User: What surface of the target does this minibinder cover? The target is a DUF4595 domain-containing protein from Hymenobacter.

Target: MNRRLYLLAIYAAAHVFLFACSKDDNPEPPVEQVIPLQVGNRWQYRVYLYERNGTMYDSSGIYTRTVLRDTTINKSTWYILNDRTIVRNTSRGYAYYNVAGNLDVLLYPSATSGNIGYNYVYPTYTLWVLTTPDAELKPIPDSRQKLTGRQYKLEYQYNYTSPASLQIQRRQEWVVPAVGMARADLFYRDTDLLQRRLELETYTLK

Starting binder: SEQIKQQAEIVKLLLDALDLDDDFFDADDDDDDNNFFFPFDYNDPDSPEGQLKKMLRFLKENGGDPEALIKYLS

The predicted pose of the binder on its target:
Amino acid sequence: MNRRLYLLAIYAAAHVFLFACSKDDNPEPPVEQVIPLQVGNRWQYRVYLYERNGTMYDSSGIYTRTVLRDTTINKSTWYILNDRTIVRNTSRGYAYYNVAGNLDVLLYPSATSGNIGYNYVYPTYTLWVLTTPDAELKPIPDSRQKLTGRQYKLEYQYNYTSPASLQIQRRQEWVVPAVGMARADLFYRDTDLLQRRLELETYTLK
Amino acid sequence: SEQIKQQAEIVKLLLDALDLDDDFFDADDDDDDNNFFFPFDYNDPDSPEGQLKKMLRFLKENGGDPEALIKYLS
Repeated sequence: MNRRLYLLAIYAAAHVFLFACSKDDNPEPPVEQVIPLQVGNRWQYRVYLYERNGTMYDSSGIYTRTVLRDTTINKSTWYILNDRTIVRNTSRGYAYYNVAGNLDVLLYPSATSGNIGYNYVYPTYTLWVLTTPDAELKPIPDSRQKLTGRQYKLEYQYNYTSPASLQIQRRQEWVVPAVGMARADLFYRDTDLLQRRLELETYTLK
Repeated sequence: SEQIKQQAEIVKLLLDALDLDDDFFDADDDDDDNNFFFPFDYNDPDSPEGQLKKMLRFLKENGGDPEALIKYLS
């Protein structure tokens, strides 16, 4: 008797074991709604742009985010946004569906998931993305609406190969329970200088 | 495969839902702030969004036929 037959049997048994946990017909328990998703939900943001010296040079931009429709992917409900993303809330946090790769990408981990890292390999660089949620909700600094939310610190690491170099771009984002994204900050690469701020002005849920 | 069929169906759903026009497919700039919360743009052909843009373009150029896209992806 050869070892290949034995190894094939082990592989088959492992596959059966992995499927056993998914045969429960009961509905999944409710998951935390990191960002509320229902068709018709709409958020409108003011866009502030800054020069490296801290001078705000534009505040006329408006960015609108809308939940357009839902669909089913891999037996789960996903939502299509007007920004062409496909998203859902999961037990681990808020996820994006990478259509080209047919895989989920966790964008806003739940507080209990800790920080999340993933990477994308390109011909001339590797992008490493590290996202760290605060454990506790905090007042959003200098918020006109006095909102309290969960801060996410994001680090985009661009690791170039020719010539070799590393550039780090920071973001911080604030998600308010039952509301959604309330502030998104982008910093100039390799600095702590604010480049762009999105500030929630109005929203409609349902 | 079944994964490729699903991928093509999702790309068709996006094409139909988003009503994308020629400006989206022909744009070389990143003035569209559609991914404030994600590091990619549709003008980087190696990114997940750029790969999606290629699939959307192919599907639109082939009359929205998901079978043509399945063959392209196979």

Reply: Mostly strands rich in tyrosine and arginine. The binder's first helix lies against the target's Ile73, Ile80 and Ile86, a long loop crosses the target's Arg84 and Tyr63, and the second helix reaches the target's Ala100. All structures and binding outcomes here are computed, not measured.

User: What happens with serine in place of the binder's Asn35?

Reply: It scores level with the parent, the best design so far. Asparagine grazes the target's Asp83, Thr85 and Arg171; serine, in a shifted pose, grazes Arg171 and Arg196. Ties are not kept.

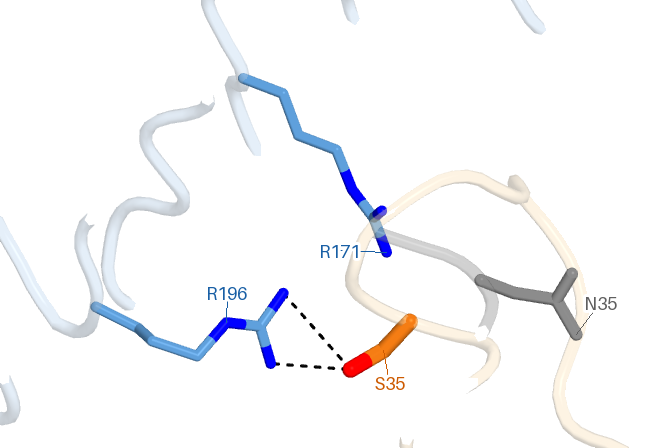
Serine in place of Asn35 near target Arg171 and Arg196, with the old binder overlaid on the new pose (old side chain gray, new orange, target blue). The close-ups each come from a single predicted structure, whose polar contacts are dashed; the text follows the consensus of the predictions, so the two can differ.

User: And proline in place of Asp21?

Reply: The score is about the same. Neither loop residue holds a contact, and small gains elsewhere make no difference.

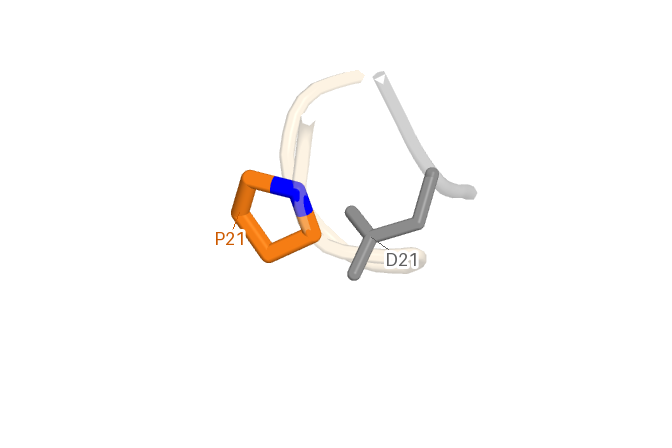
Proline in place of Asp21, with no target residue close enough to show.

User: Glutamate in place of Asp33?

Reply: Another tie. Aspartate has no stable partner, and the longer acid only brushes the target's Tyr63.

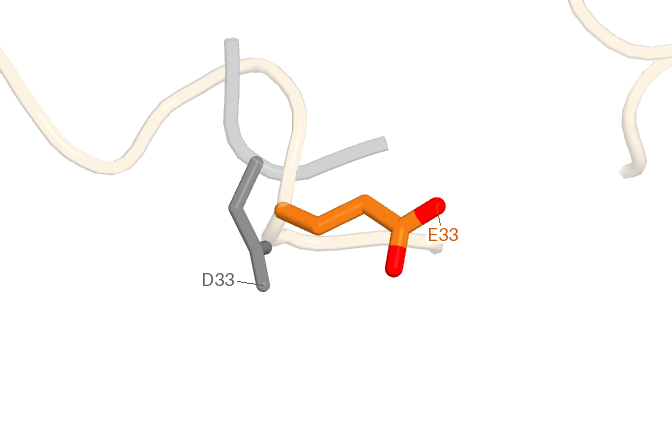
Glutamate in place of Asp33, with no target residue close enough to show.

User: What about asparagine in place of Glu49?

Reply: It matches the parent. The second helix loses a hydrogen bond to the target's Tyr96, which therefore looks dispensable.

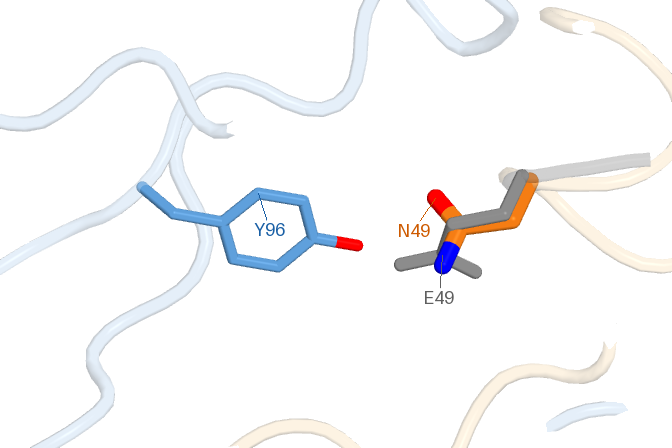
Asparagine in place of Glu49, beside target Tyr96.

User: Glutamate in place of Ile10, with tyrosine in place of Phe37?

Reply: This variant scores far below the parent and is dropped. It cannot be placed reliably on the target. In the parent, Ile10 rests against the target's Ile73, Tyr97 and Val99, and Phe37 nestles among the target's Tyr63, Arg65, Met181 and Leu198. Burying a charge or a hydroxyl could be costly, so either mutation may be responsible.

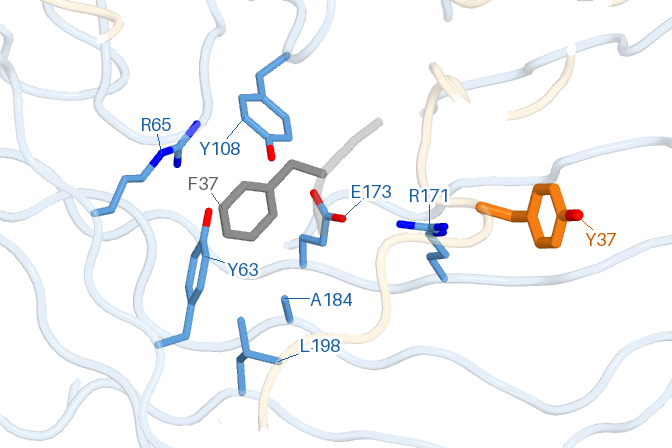
Tyrosine in place of Phe37, overlaid on the earlier pose near target Tyr63, Arg65 and Leu198.

User: How about aspartate in place of Asn34, leucine in place of Phe36, arginine in place of Phe40 and asparagine in place of Asp44?

Reply: Together they score above the parent and are carried forward. Asp34 turns a glancing contact with the target's Arg84 into a salt bridge. Leu36, like phenylalanine, lies against the target's Tyr63, Arg196 and Leu198. Position 40 leaves the target's Tyr120 for a salt bridge with Asp83, and position 44 trades a hydrogen bond to the target's Tyr125 for contact with Tyr122. The charge pairing plausibly helps, though no mutation is isolated.

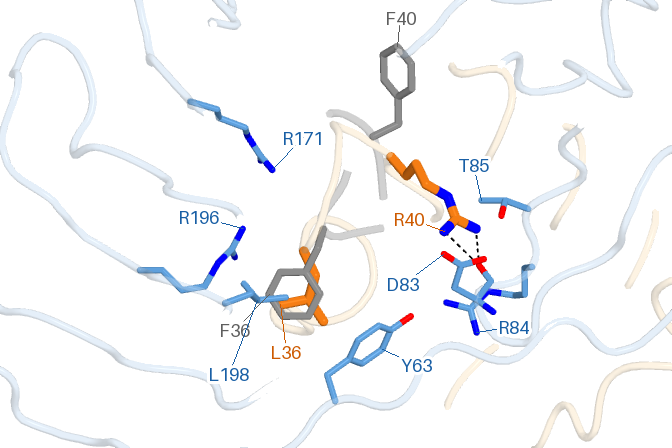
Leucine in place of Phe36 and arginine in place of Phe40, with target Tyr63, Asp83, Arg196 and Leu198.

User: Aspartate in place of Ala17, alanine in place of Asn35, aspartate in place of Glu67 and glutamine in place of Ser74?

Reply: The variant scores even with the parent, which stays. Asp17 forms a salt bridge with the target's Arg69, which alanine merely touched, while position 35 loses backbone hydrogen bonds to the target's Arg171 and Arg196. Gain and loss may cancel. Binder positions 67 and 74 make no steady contact either way.

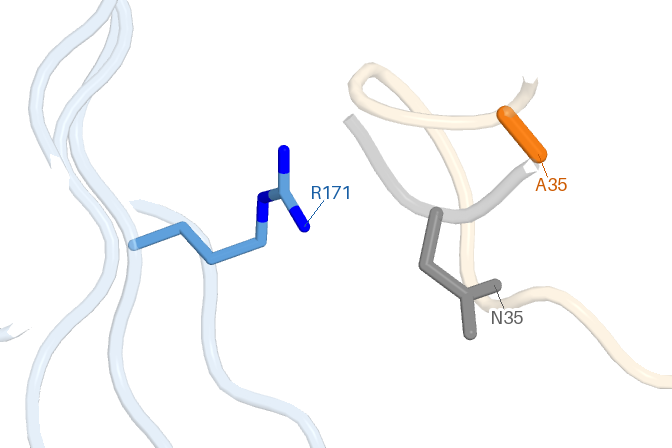
Alanine in place of Asn35, near target Arg171.

User: Isoleucine in place of Leu13?

Reply: No real change. This first-helix position keeps the target's Thr71 but loses Ile80, which the binder's Ala17 now touches, perhaps compensating.

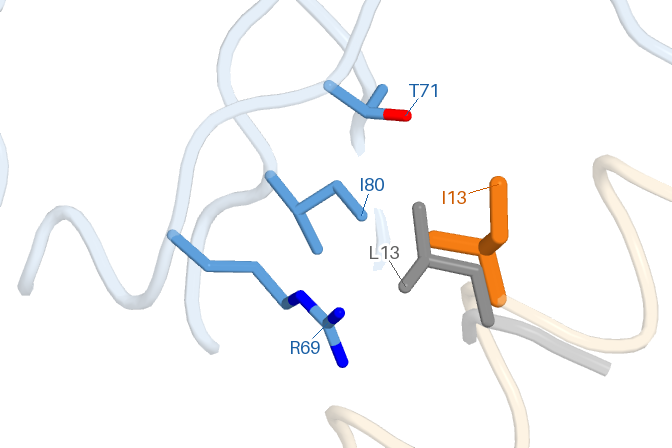
Isoleucine in place of Leu13, with target Arg69, Thr71 and Ile80.

User: Asparagine in place of Asp16?

Reply: It scores below the parent and is set aside. Neither residue has a steady target partner, so direct contacts don't explain this. Nearby, the binder's Leu13 loses the target's Ile80, but the previous variant tolerates that.

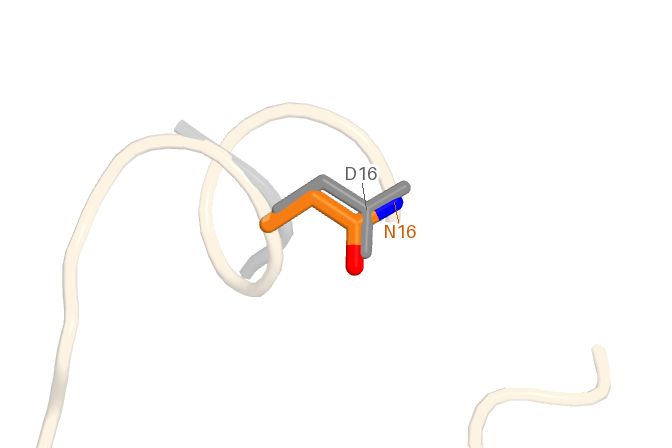
Asparagine in place of Asp16, with no target residue close enough to show.

User: Lysine in place of Pro39, plus methionine in place of Asp46?

Reply: The pair ties, so the parent stands. Lysine loses proline's contact with the target's Leu127 but stays against Tyr156, adding a backbone hydrogen bond. Methionine touches the target's Pro123, as aspartate does.

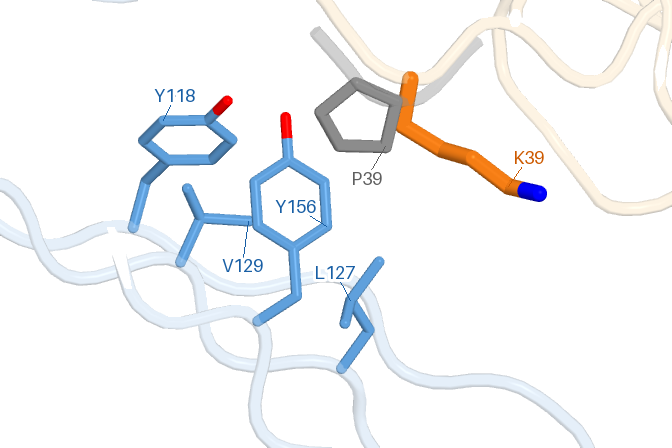
Lysine in place of Pro39, with target Leu127, Val129 and Tyr156.

User: Phenylalanine in place of Gln51?

Reply: That scores below the parent and is discarded. Both residues meet the target's Ala100 from the second helix, so the ring finds no new partner. The binder's Leu36 and Phe37 lose the target's Leu198 and Tyr45 respectively, suggesting that the bulk disturbs the loop indirectly.

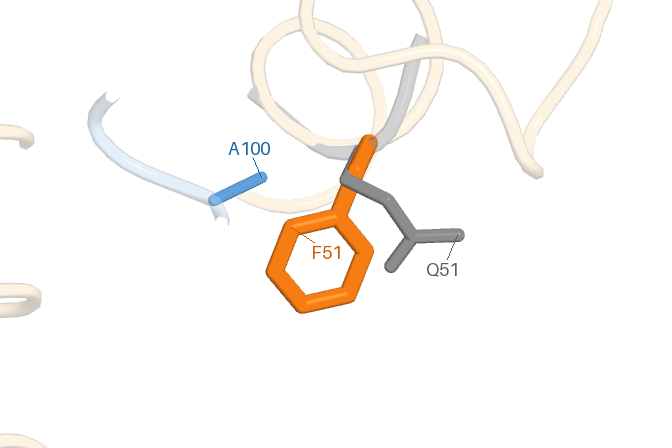
Phenylalanine in place of Gln51, beside target Ala100.

User: Leucine in place of Phe24, and glutamine in place of Leu36?

Reply: The score holds level, and neither is kept. Leu24 still leans on the target's Arg84, so a ring seems unnecessary. Gln36 gives up the target's Leu198 but retains Tyr63 and the backbone hydrogen bond to Arg196.

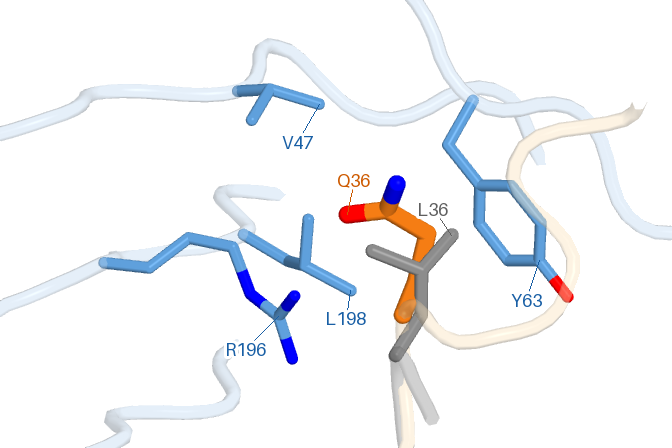
Glutamine in place of Leu36, with target Tyr63, Arg196 and Leu198.

User: Tyrosine in place of Asp29?

Reply: This variant scores above the parent and replaces it. Aspartate has no stable contact, whereas tyrosine hydrogen-bonds to the target's Arg84, and the binder's Asp33 settles against the target's Tyr63. Longer reach may help, as may less repulsion within this acidic loop.

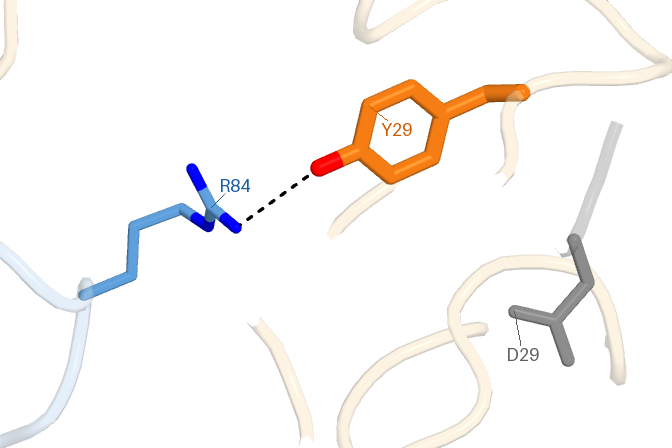
Tyrosine in place of Asp29 near target Arg84, with the old binder overlaid on the new pose.

User: Tyrosine in place of Phe38?

Reply: It comes out even and is not adopted. The ring stays against the target's Thr85 and adds Leu107, but the hydroxyl finds no hydrogen bond.

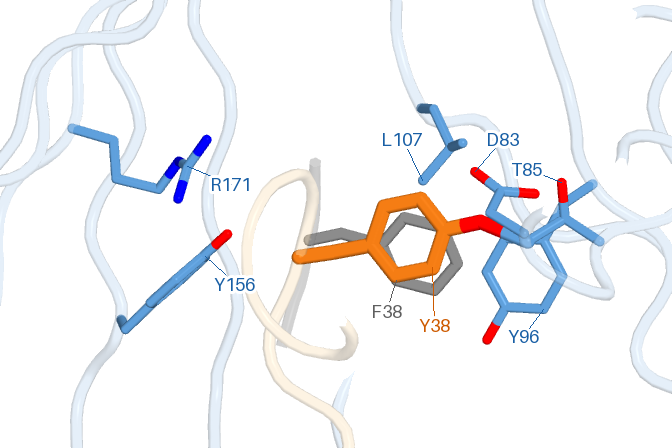
Tyrosine in place of Phe38, with target Thr85, Tyr96 and Leu107.

User: Aspartate in place of Ala17, with valine in place of Leu18?

Reply: The pair scores above the parent, and both carry forward. Asp17 again adds a salt bridge to the target's Arg69, while valine keeps leucine's contacts with the target's Asn82 and Arg84. The bridge is a plausible cause, but Asp17 also appears in a tied variant, so valine or the different background may matter. The binder's Tyr29 loses its hydrogen bond, which evidently isn't essential.

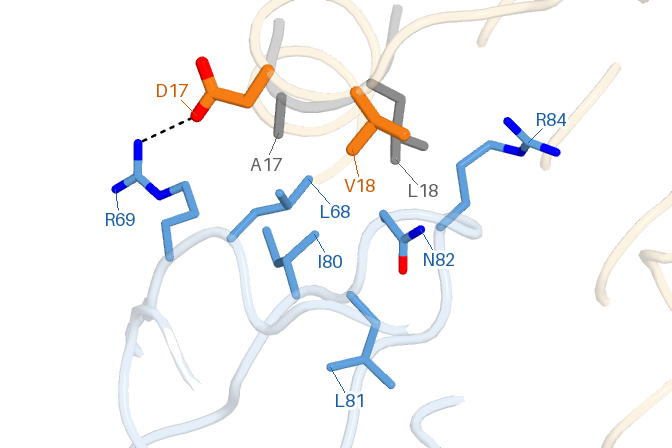
Aspartate in place of Ala17 and valine in place of Leu18, with target Arg69, Asn82 and Arg84.

User: Asparagine in place of Leu14, and histidine in place of Phe24?

Reply: The score falls far below the parent's, and both are dropped. The pose shifts: position 14 leaves the target's Ile80 and Ile86 to hydrogen-bond with the backbone of Arg84, and histidine loses phenylalanine's contact with that arginine. Lost hydrophobic packing is the likely cost, though either mutation could dominate.

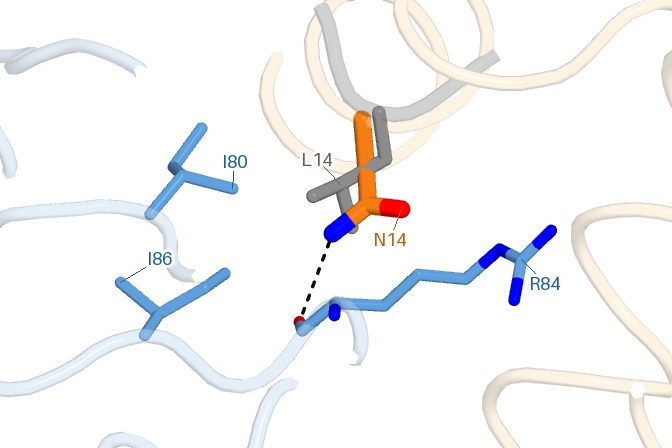
Asparagine in place of Leu14, with target Ile80, Arg84 and Ile86.

User: Serine in place of Leu36, arginine in place of Asp41, methionine in place of Pro48 and leucine in place of Met55?

Reply: This scores far below the parent, which is retained. In a shifted pose, serine loses leucine's packing against the target's Tyr63, Arg196 and Leu198, and arginine loses aspartate's hydrogen bond to the target's Tyr122. Met48 adds the target's Tyr96 to proline's contacts, and position 55 stays on the target's Ala100. Serine may be too small to fill the site, but the blame cannot be assigned.

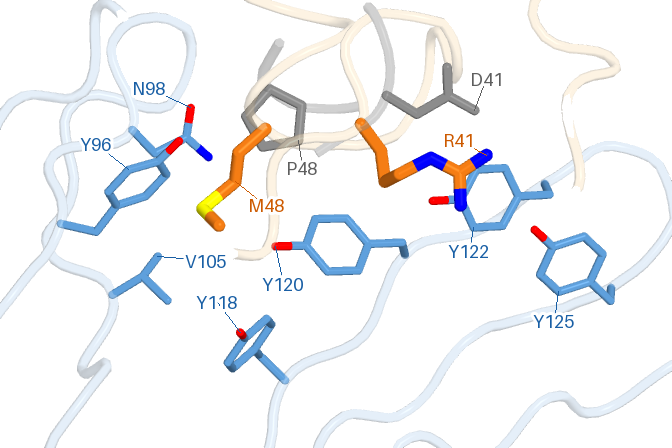
Methionine in place of Pro48 and arginine in place of Asp41, with target Tyr96, Asn98, Tyr120 and Tyr122.

User: Which design is best overall?

Reply: The one carrying Asp17, Val18, Tyr29, Asp34, Leu36, Arg40 and Asn44. It scores far above the start, with a confidently predicted interface.

Final binder: SEQIKQQAEIVKLLLDDVDLDDDFFDADYDDDDDNLFFPRDYNNPDSPEGQLKKMLRFLKENGGDPEALIKYLS

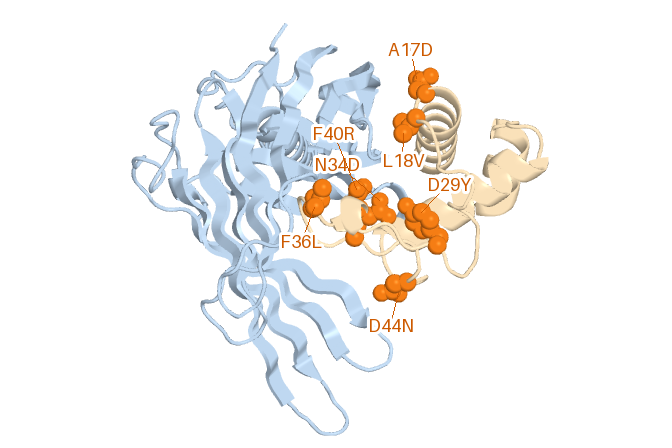
The final complex, with the target pale blue, the binder pale orange and the changed side chains as orange spheres.

User: What does this target want from a binder?

Reply: The predictions favor hydrophobic anchors flanked by complementary charges. The binder's Ile10 and Leu14 cover the target's isoleucine-rich patch, and its Phe37 sits by the target's Tyr63, Met181 and Leu198. Binder position 36 accepts phenylalanine, leucine or glutamine, all of which reach the target's Tyr63. Acids at binder positions 17 and 34 pair with the target's Arg69 and Arg84, and arginine at 40 with the target's Asp83. Tyrosine at binder position 29 is the only mutation that raises the score alone.

The predictions argue against asparagine at binder position 16 and phenylalanine at 51. More tentatively, since these mutations only appear in combinations, they disfavor polar replacements for the anchors at 10, 14 and 37, and a very small side chain at 36.